A proline in a loop of the target, a bacterial YdhG-like domain-containing protein, sits among the hydrophobic side chains of a nanobody, which also reaches across a neighbouring helix. All structures and effects on binding described here come from computational prediction, not laboratory tests.

The target's sequence is: MTNRNPDVDAWFATYENPQKDLVQAVRNVMLAADSRLGEVIKWKAPTFVYKGNVASFFPRATRHVTLMFHTGASLPDPQGIFSGEGETGRSVQIADRADLDAKSEALQGLVRAWIAARDGSN

The starting nanobody is: EVQLVESGGGLVQPGGSLTLSCAASGFTSSNAIEAWYRQAPGKKRELVAAIYPGGYIFYMDSVKGRFTISRDNAKNSVYLQMNSLRAEDTAVYYCARIEFGGGIKYSWGQGTLVTVSS

The predicted pose of the binder on its target:
């Protein structure tokens, strides 16, 4: 609700991509998971933060919206929406609004797991 | 080591109810998702319901309103109350504990068969 950052709004004002509306929809799903999740601009892209960097958009992608979870290998993915096989990073790709609707609860679960790990570490 | 033991499976008619139980022992992590998965013959294992740290509960769409996951901390047990059962709920049900925060570790029970048939 109050976890929006005007700097990210300004970034979207000049963002040119056929998938801009879908990127905004994914942003809204992520921020709705928990009011403690924040957003900033890092690496010239909207980046979600909570005691560390949770995920960044890959803003040049035009065939689907891509979120990069920088340390996604350390997050539980019980619904199986991650792709990628690297040692640390994982991505989520979202093709359209129907695909977002299908993956929304899973995306929010990743945010909740991140917050739990950061708060429960002590 | 973490041990998970399921019980409560059986044969039931459509529209019937069953309660699955999962007794857990040997765990030490505070960051865990506690979950029920199921696997029908010839199908991939799928997540049915989960309890996240902090109390958020997930249900797959086809079971919402019919199934309830719960936890009894005094008994170290997780339950799945299954109401209004349908033939498509027929599967082996597995409880799982997914520990995270330093690495991901899955622990699985042996499974309990639920058959919904007239």
């Amino acid at each position: 609700m109050t976890n929006r950052n005007p700097d990210v709004d300004a970034w979207f004002a000049t963002y040119e991509n056929p998938q801009k509306d879908l990127v905004q929809a994914v942003r809204n799903v992520m921020l709705a998971a928990d009011s403690r999740l924040g957003e900033v601009i890092k690496w010239k892209a909207p980046t979600f933060v909570y005691k560390g960097n949770v995920a960044s958009f890959f803003p040049r992608a035009t065939r689907h919206v891509t979120l990069m979870f920088h340390t996604g290998a350390s997050l539980p993915d019980p619904q199986g929406i991650f792709s990628g096989e690297g040692e640390t990073g994982r991505s989520v790709q979202i093709a359209d609004r129907a695909d977002l609707d299908a993956k929304s609860e899973a995306l929010q679960g990743l945010v909740r797991a991140w917050i739990a790990a950061r708060d429960g570490s002590n | 080591e973490v041990q998970l033991v399921e019980s409560g499976g059986g044969l039931v008619q459509p529209g019937g109810s069953l309660t699955l139980s999962c007794a857990a022992s040997g765990f030490t992590s505070s960051n865990a998702i506690e979950a029920w998965y199921r696997q029908a013959p010839g199908k991939k294992r799928e997540l049915v319901a989960a309890i996240y740290p902090g109390g958020y509960i997930f249900y797959m769409d086809s079971v919402k309103g019919r199934f309830t996951i719960s936890r009894d901390n005094a008994k170290n047990s997780v339950y799945l109350q299954m109401n209004s059962l349908r033939a498509e709920d027929t599967a082996v049900y597995y409880c799982a504990r997914i520990e995270f925060g330093g690495g991901i570790k899955y622990s699985w029970g042996q499974g309990t068969l639920v058959t919904v048939s007239s």

Numbering runs sequentially along each chain, not by an antibody scheme. The proline is target P76, in the loop from L75 to Q79, and the helical part of the site includes E105 through A117. Each mutant is made from the best design so far, called the parent.

Binder N31, in CDR1, only grazes target A116, A117, G120 and S121. Does the N31T mutant gain or lose affinity?

It is predicted to gain, and becomes the parent. T31 merely brushes target A116, so the contacts do not explain the improvement.

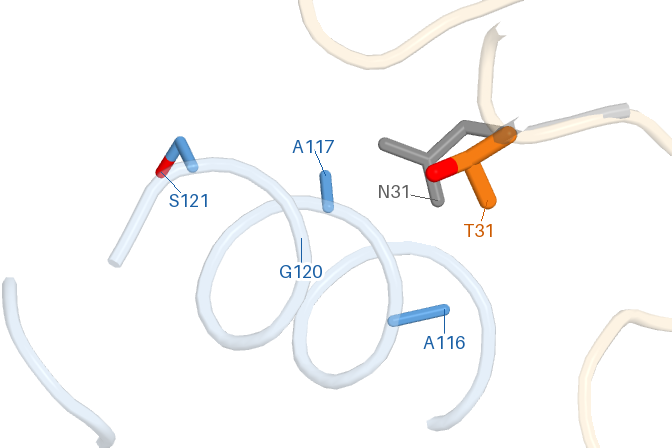
N31T, with the old side chain gray, the new one orange, and target A116, A117, G120 and S121 blue. Throughout, dashed lines are the polar contacts of just the one model drawn; only those that persist from model to model count as bonds in the text.

Binder F58, in CDR2, rests against target Q79 and E105. How would a mutant differing only by F58Y compare?

Its computed affinity is roughly unchanged, and the parent stays. Y58 meets the same residues, suggesting that the added hydroxyl contributes little.

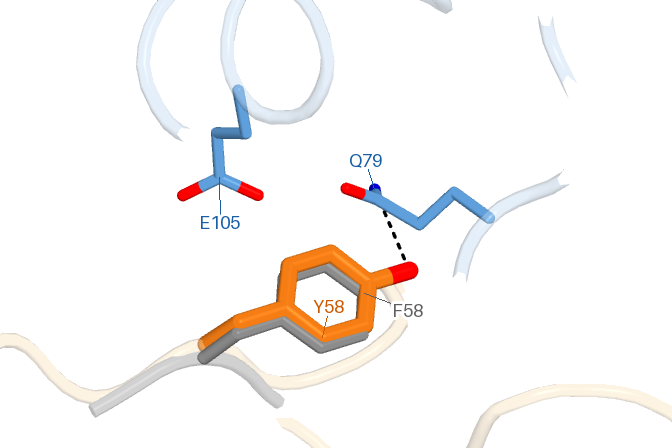
F58Y beside target Q79 and E105.

Binder I104, in CDR3, lies against target P76. Is I104W good or bad for binding?

Very bad, by prediction, so I104 stays. The mutant cannot be placed reliably on the target, perhaps because tryptophan is too bulky to fit beside the loop.

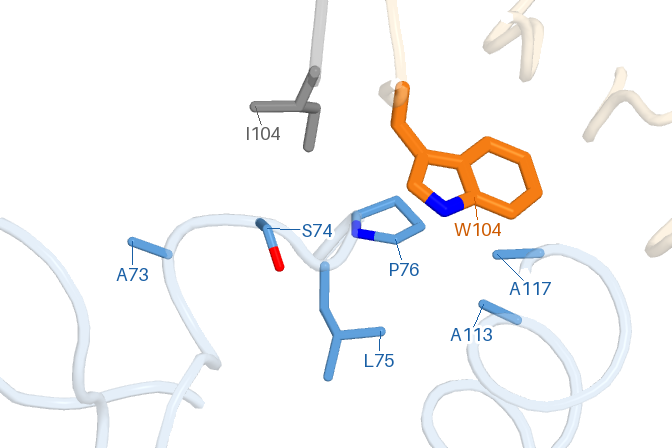
I104W with target A73 to P76, A113 and A117.

Binder Y52, in CDR2, covers target G109. Would Y52R make a stronger or weaker binder?

A far weaker one is predicted, and the edit is dropped. No dependable bound arrangement emerges. Glycine leaves a flat patch on the helix, which probably suits a ring better than a flexible, charged chain, especially near target R112.

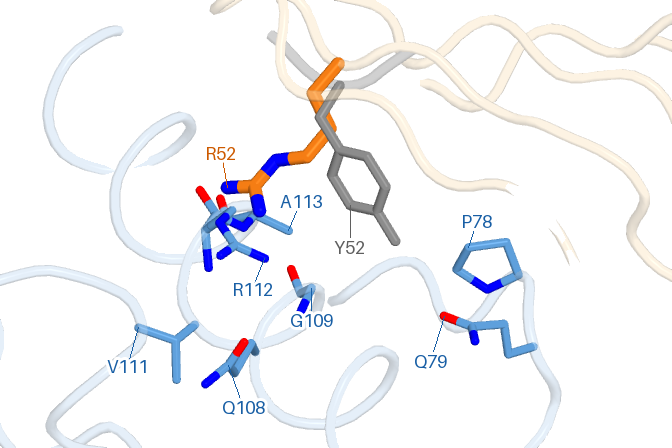
Y52R laid onto the parent's pose, near target P78, Q79, G109 and R112.

Binder F100, in CDR3, spans target P76, A113 and A117. What is the effect of F100R?

Strongly unfavourable: modelled binding suffers, and F100 remains. The binder's position becomes uncertain, plausibly because a charge is costly to bury between proline and alanines.

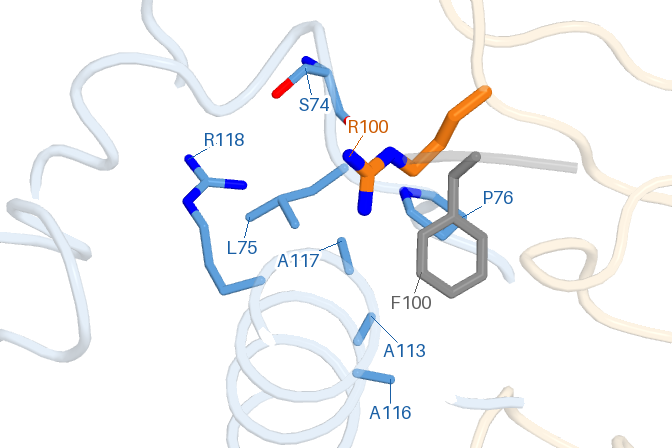
F100R with target P76, A113, A117 and their neighbours.

Binder I33, in CDR1, touches both loop prolines, target P76 and P78. Does I33F gain or lose affinity?

It loses a great deal of predicted affinity and is discarded. The model finds no convincing complex. Phenylalanine is also hydrophobic, so size or shape is the likely problem.

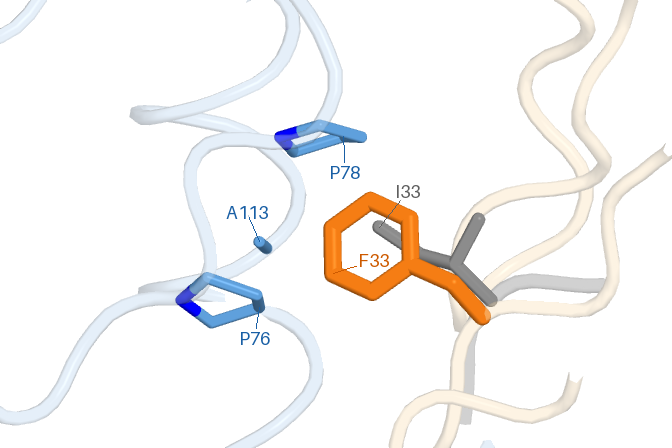
I33F beside target P76, P78 and A113.

Binder I98, in CDR3, also leans on target P76. How would an I98G mutant compare with the parent?

Its expected affinity is much lower, so I98 is kept. No clear binding mode remains. Glycine removes the hydrophobic side chain and may also loosen CDR3.

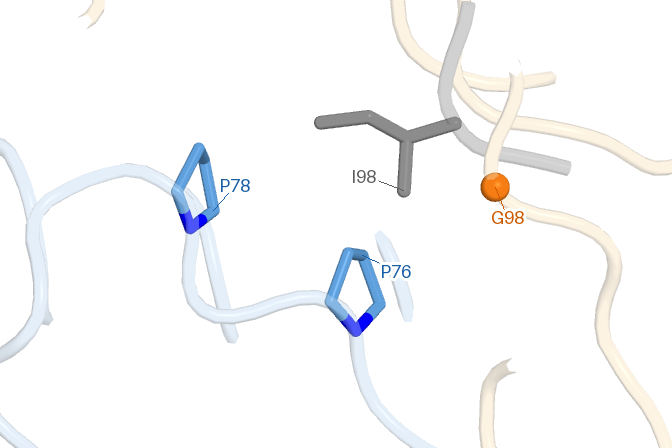
I98G beside target P76 and P78.

Is I104P, which replaces a binder isoleucine resting on target P76, good or bad for binding?

Very bad in the model, and the parent stands. P104 nevertheless contacts target S74, L75 and P76, so the contacts do not account for the loss. Proline may constrain the CDR3 backbone unfavourably.

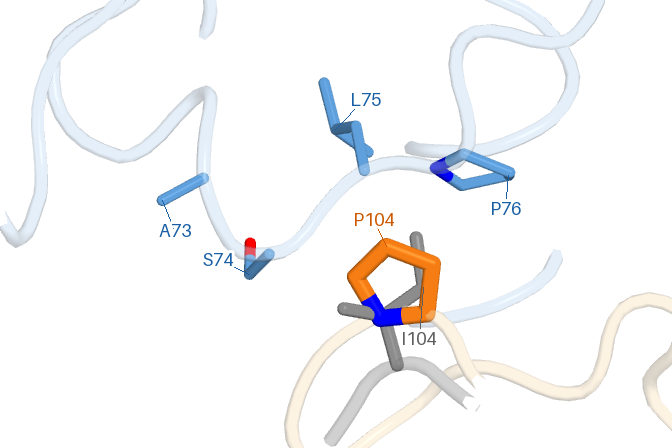
I104P with target A73, S74, L75 and P76.

Binder P53, in CDR2, sits on target A116. Would you call the P53Y mutant stronger or weaker?

Weaker, as predicted by the model, so P53 stays. Y53 keeps A116, reaches target G120 and hydrogen-bonds to N122, while binder I98 picks up target P78. These additions do not explain the decline; losing proline's rigidity may outweigh them.

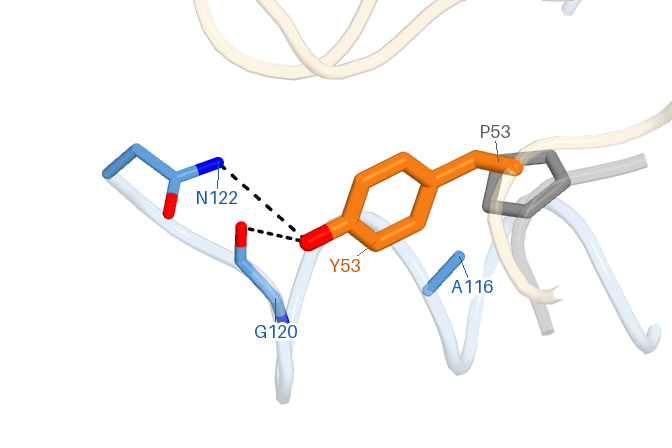
P53Y with target A116, G120 and N122.

How would you characterise F100M, which replaces the binder ring lying across target P76, A113 and A117?

Highly unfavourable for computed binding, and it is not kept. M100 retains only P76. Binder Y37 loses its hydrogen bond to the target P78 backbone, although binder D61 is no longer close to the like charge of target E105. Methionine seems unable to bridge loop and helix as the ring does.

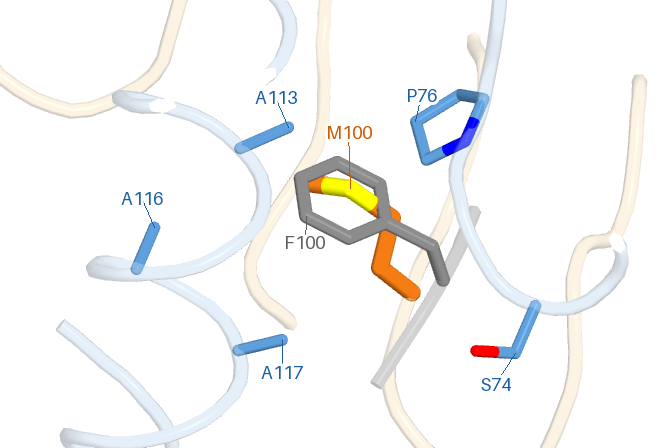
F100M with target S74, P76, A113, A116 and A117.

Binder G54, in CDR2, has no consistent contact with the target. Does G54D gain or lose affinity?

It gains predicted affinity and joins N31T in the parent. D54 forms a salt bridge with target R112, the likeliest source of the benefit. Binder I98 also gains contact with target P78, and binder D61 no longer lies near target E105.

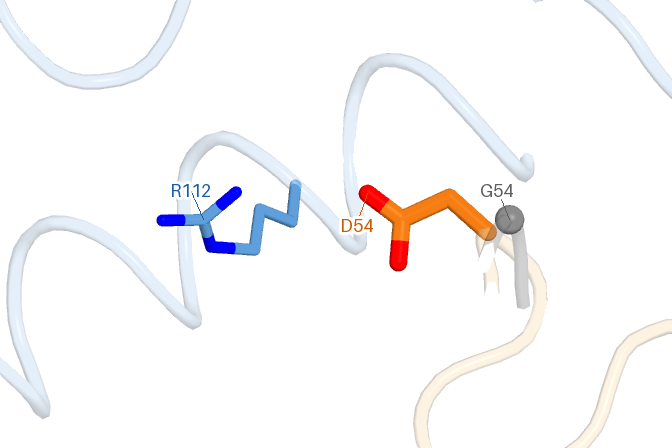
G54D beside target R112.

Imagine a mutant differing only by Y52S, at the binder tyrosine over target G109. How would its affinity compare?

It is computed to be far lower, and Y52 stays. The model cannot settle on a placement. Serine is probably too short to cover the patch; together with Y52R, this points to a need for a broad, flat side chain.

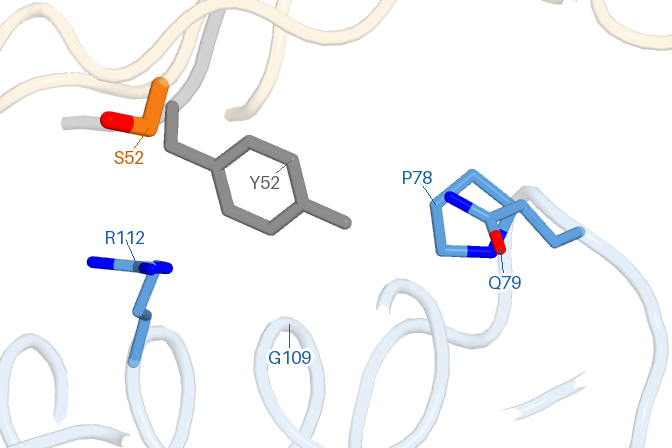
Y52S laid onto the parent's pose, with target P78, Q79, G109 and R112.

Binder G101, in CDR3, just skims target A117. Is G101W good or bad for binding?

Bad, by prediction, and it is set aside. W101 reaches target S121, and binder D54 presses against target R112. However, binder Y37 loses its packing and hydrogen bond with target P78, and binder I98 loses target P76. The new outlying contact seems to come at the expense of the hold on the loop.

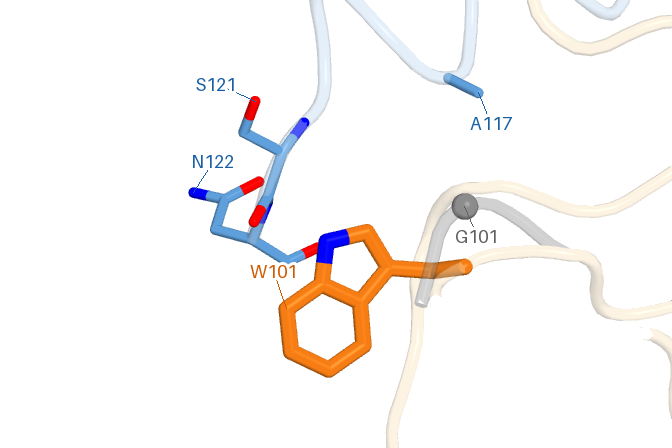
G101W with target A117, S121 and N122.

In the parent carrying D54, binder I104 touches target S74, L75 and P76. Would I104P make this version stronger or weaker?

Far weaker in the model, so it is again dropped. P104 keeps those partners, but binder Y37 loses its packing against target P78, and binder I98 loses both loop prolines. A backbone constraint may be disturbing the neighbours.

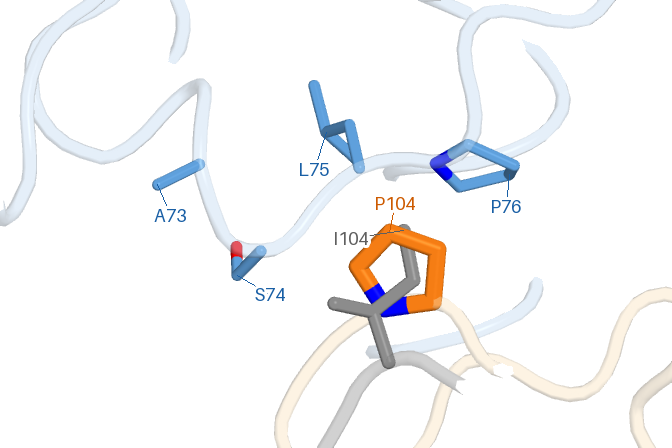
I104P beside target A73 to P76.

Binder Y56, in CDR2, hydrogen-bonds to target E105 and lies against both E105 and R112. What does Y56E do to binding?

Predicted binding suffers badly, and Y56 remains. E56 touches only R112, without a salt bridge, and binder I104 loses target L75. Losing the ring and placing an acid near E105 probably both hurt.

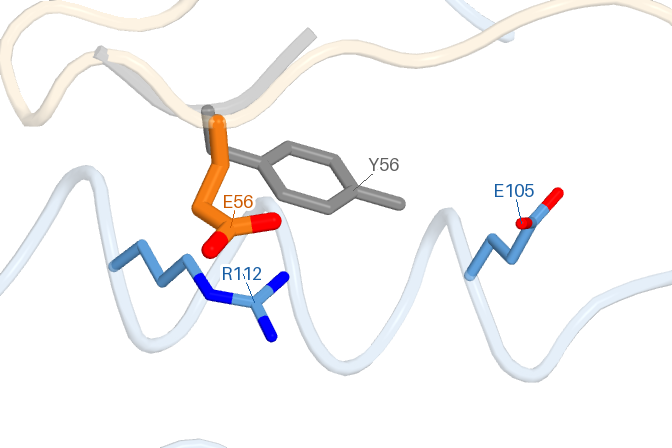
Y56E with target E105 and R112.

Does F58L, at the binder ring that meets target Q79 and E105, gain or lose affinity?

It gains in the prediction and is carried forward. L58 contacts target E105 and A106. Binder Y52 adds target A113, binder D54 packs against target R112, and binder Y56 moves its hydrogen bond to the E105 backbone. Binder I98 loses target P76, and binder Y106 loses a hydrogen bond to the target D77 backbone. The smaller side chain may let CDR2 settle closer to the helix than either ring allows.

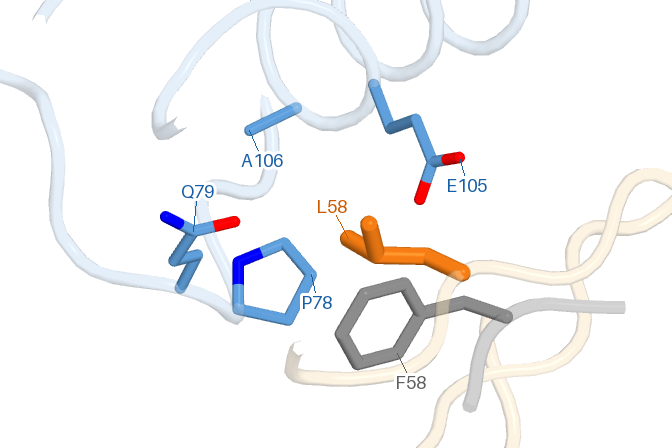
F58L with target P78, Q79, E105 and A106.

Binder I104 now rests on target S74 and L75. How would a mutant with I104D compare?

Its modelled affinity is much lower, and the parent is kept. No trustworthy complex is found, possibly because aspartate brings an unpaired charge to a largely nonpolar contact.

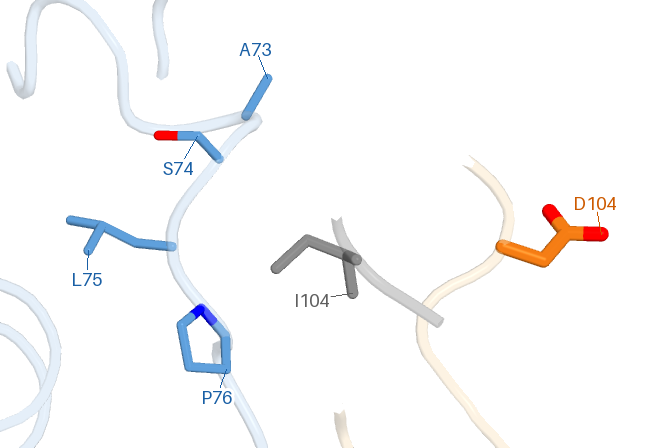
I104D laid onto the parent's pose, with target A73 to P76.

The best design carries N31T, G54D and F58L. It is predicted to bind far better than the start, with a confidently modelled interface.

Its sequence is: EVQLVESGGGLVQPGGSLTLSCAASGFTSSTAIEAWYRQAPGKKRELVAAIYPDGYILYMDSVKGRFTISRDNAKNSVYLQMNSLRAEDTAVYYCARIEFGGGIKYSWGQGTLVTVSS

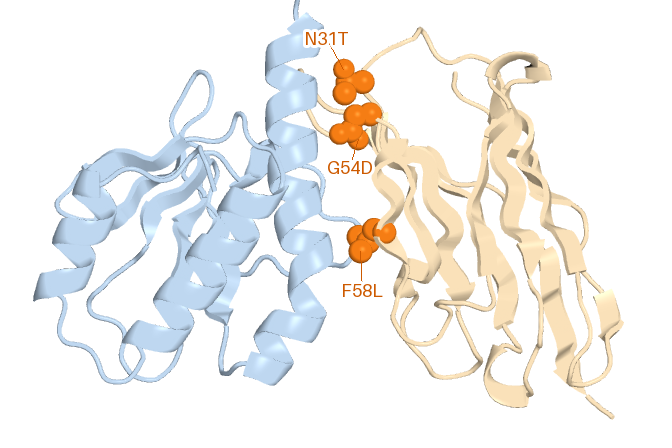
The whole final complex, with the target pale blue, the binder pale orange and the changed side chains as orange spheres.

What does this target want from a binder?

At the target's loop, the predictions favour closely fitted hydrophobic side chains: binder I33 on P76 and P78, I98 on P78, and I104 along S74 and L75. The ring of binder F100 links target P76 to A113 and A117. Framework residues add contacts that no edit tests directly: binder Y37, L47 and M60 around target P78 and Q79, and binder K64 in a salt bridge with target E105.

Along the helix, they favour tyrosines at binder 52 and 56 over target G109, an acid at binder 54 facing target R112, and leucine over an aromatic ring at binder 58. Compact binder T31 and P53 suit the area around target A116.

They disfavour charges in place of binder Y52, Y56, F100 or I104, large rings at binder 33, 53, 101 or 104, and proline at 104. Trimming binder 52 or 98, or giving up the ring at 100, also carries a large predicted cost. A new contact is best judged alongside what happens to the rest of the interface.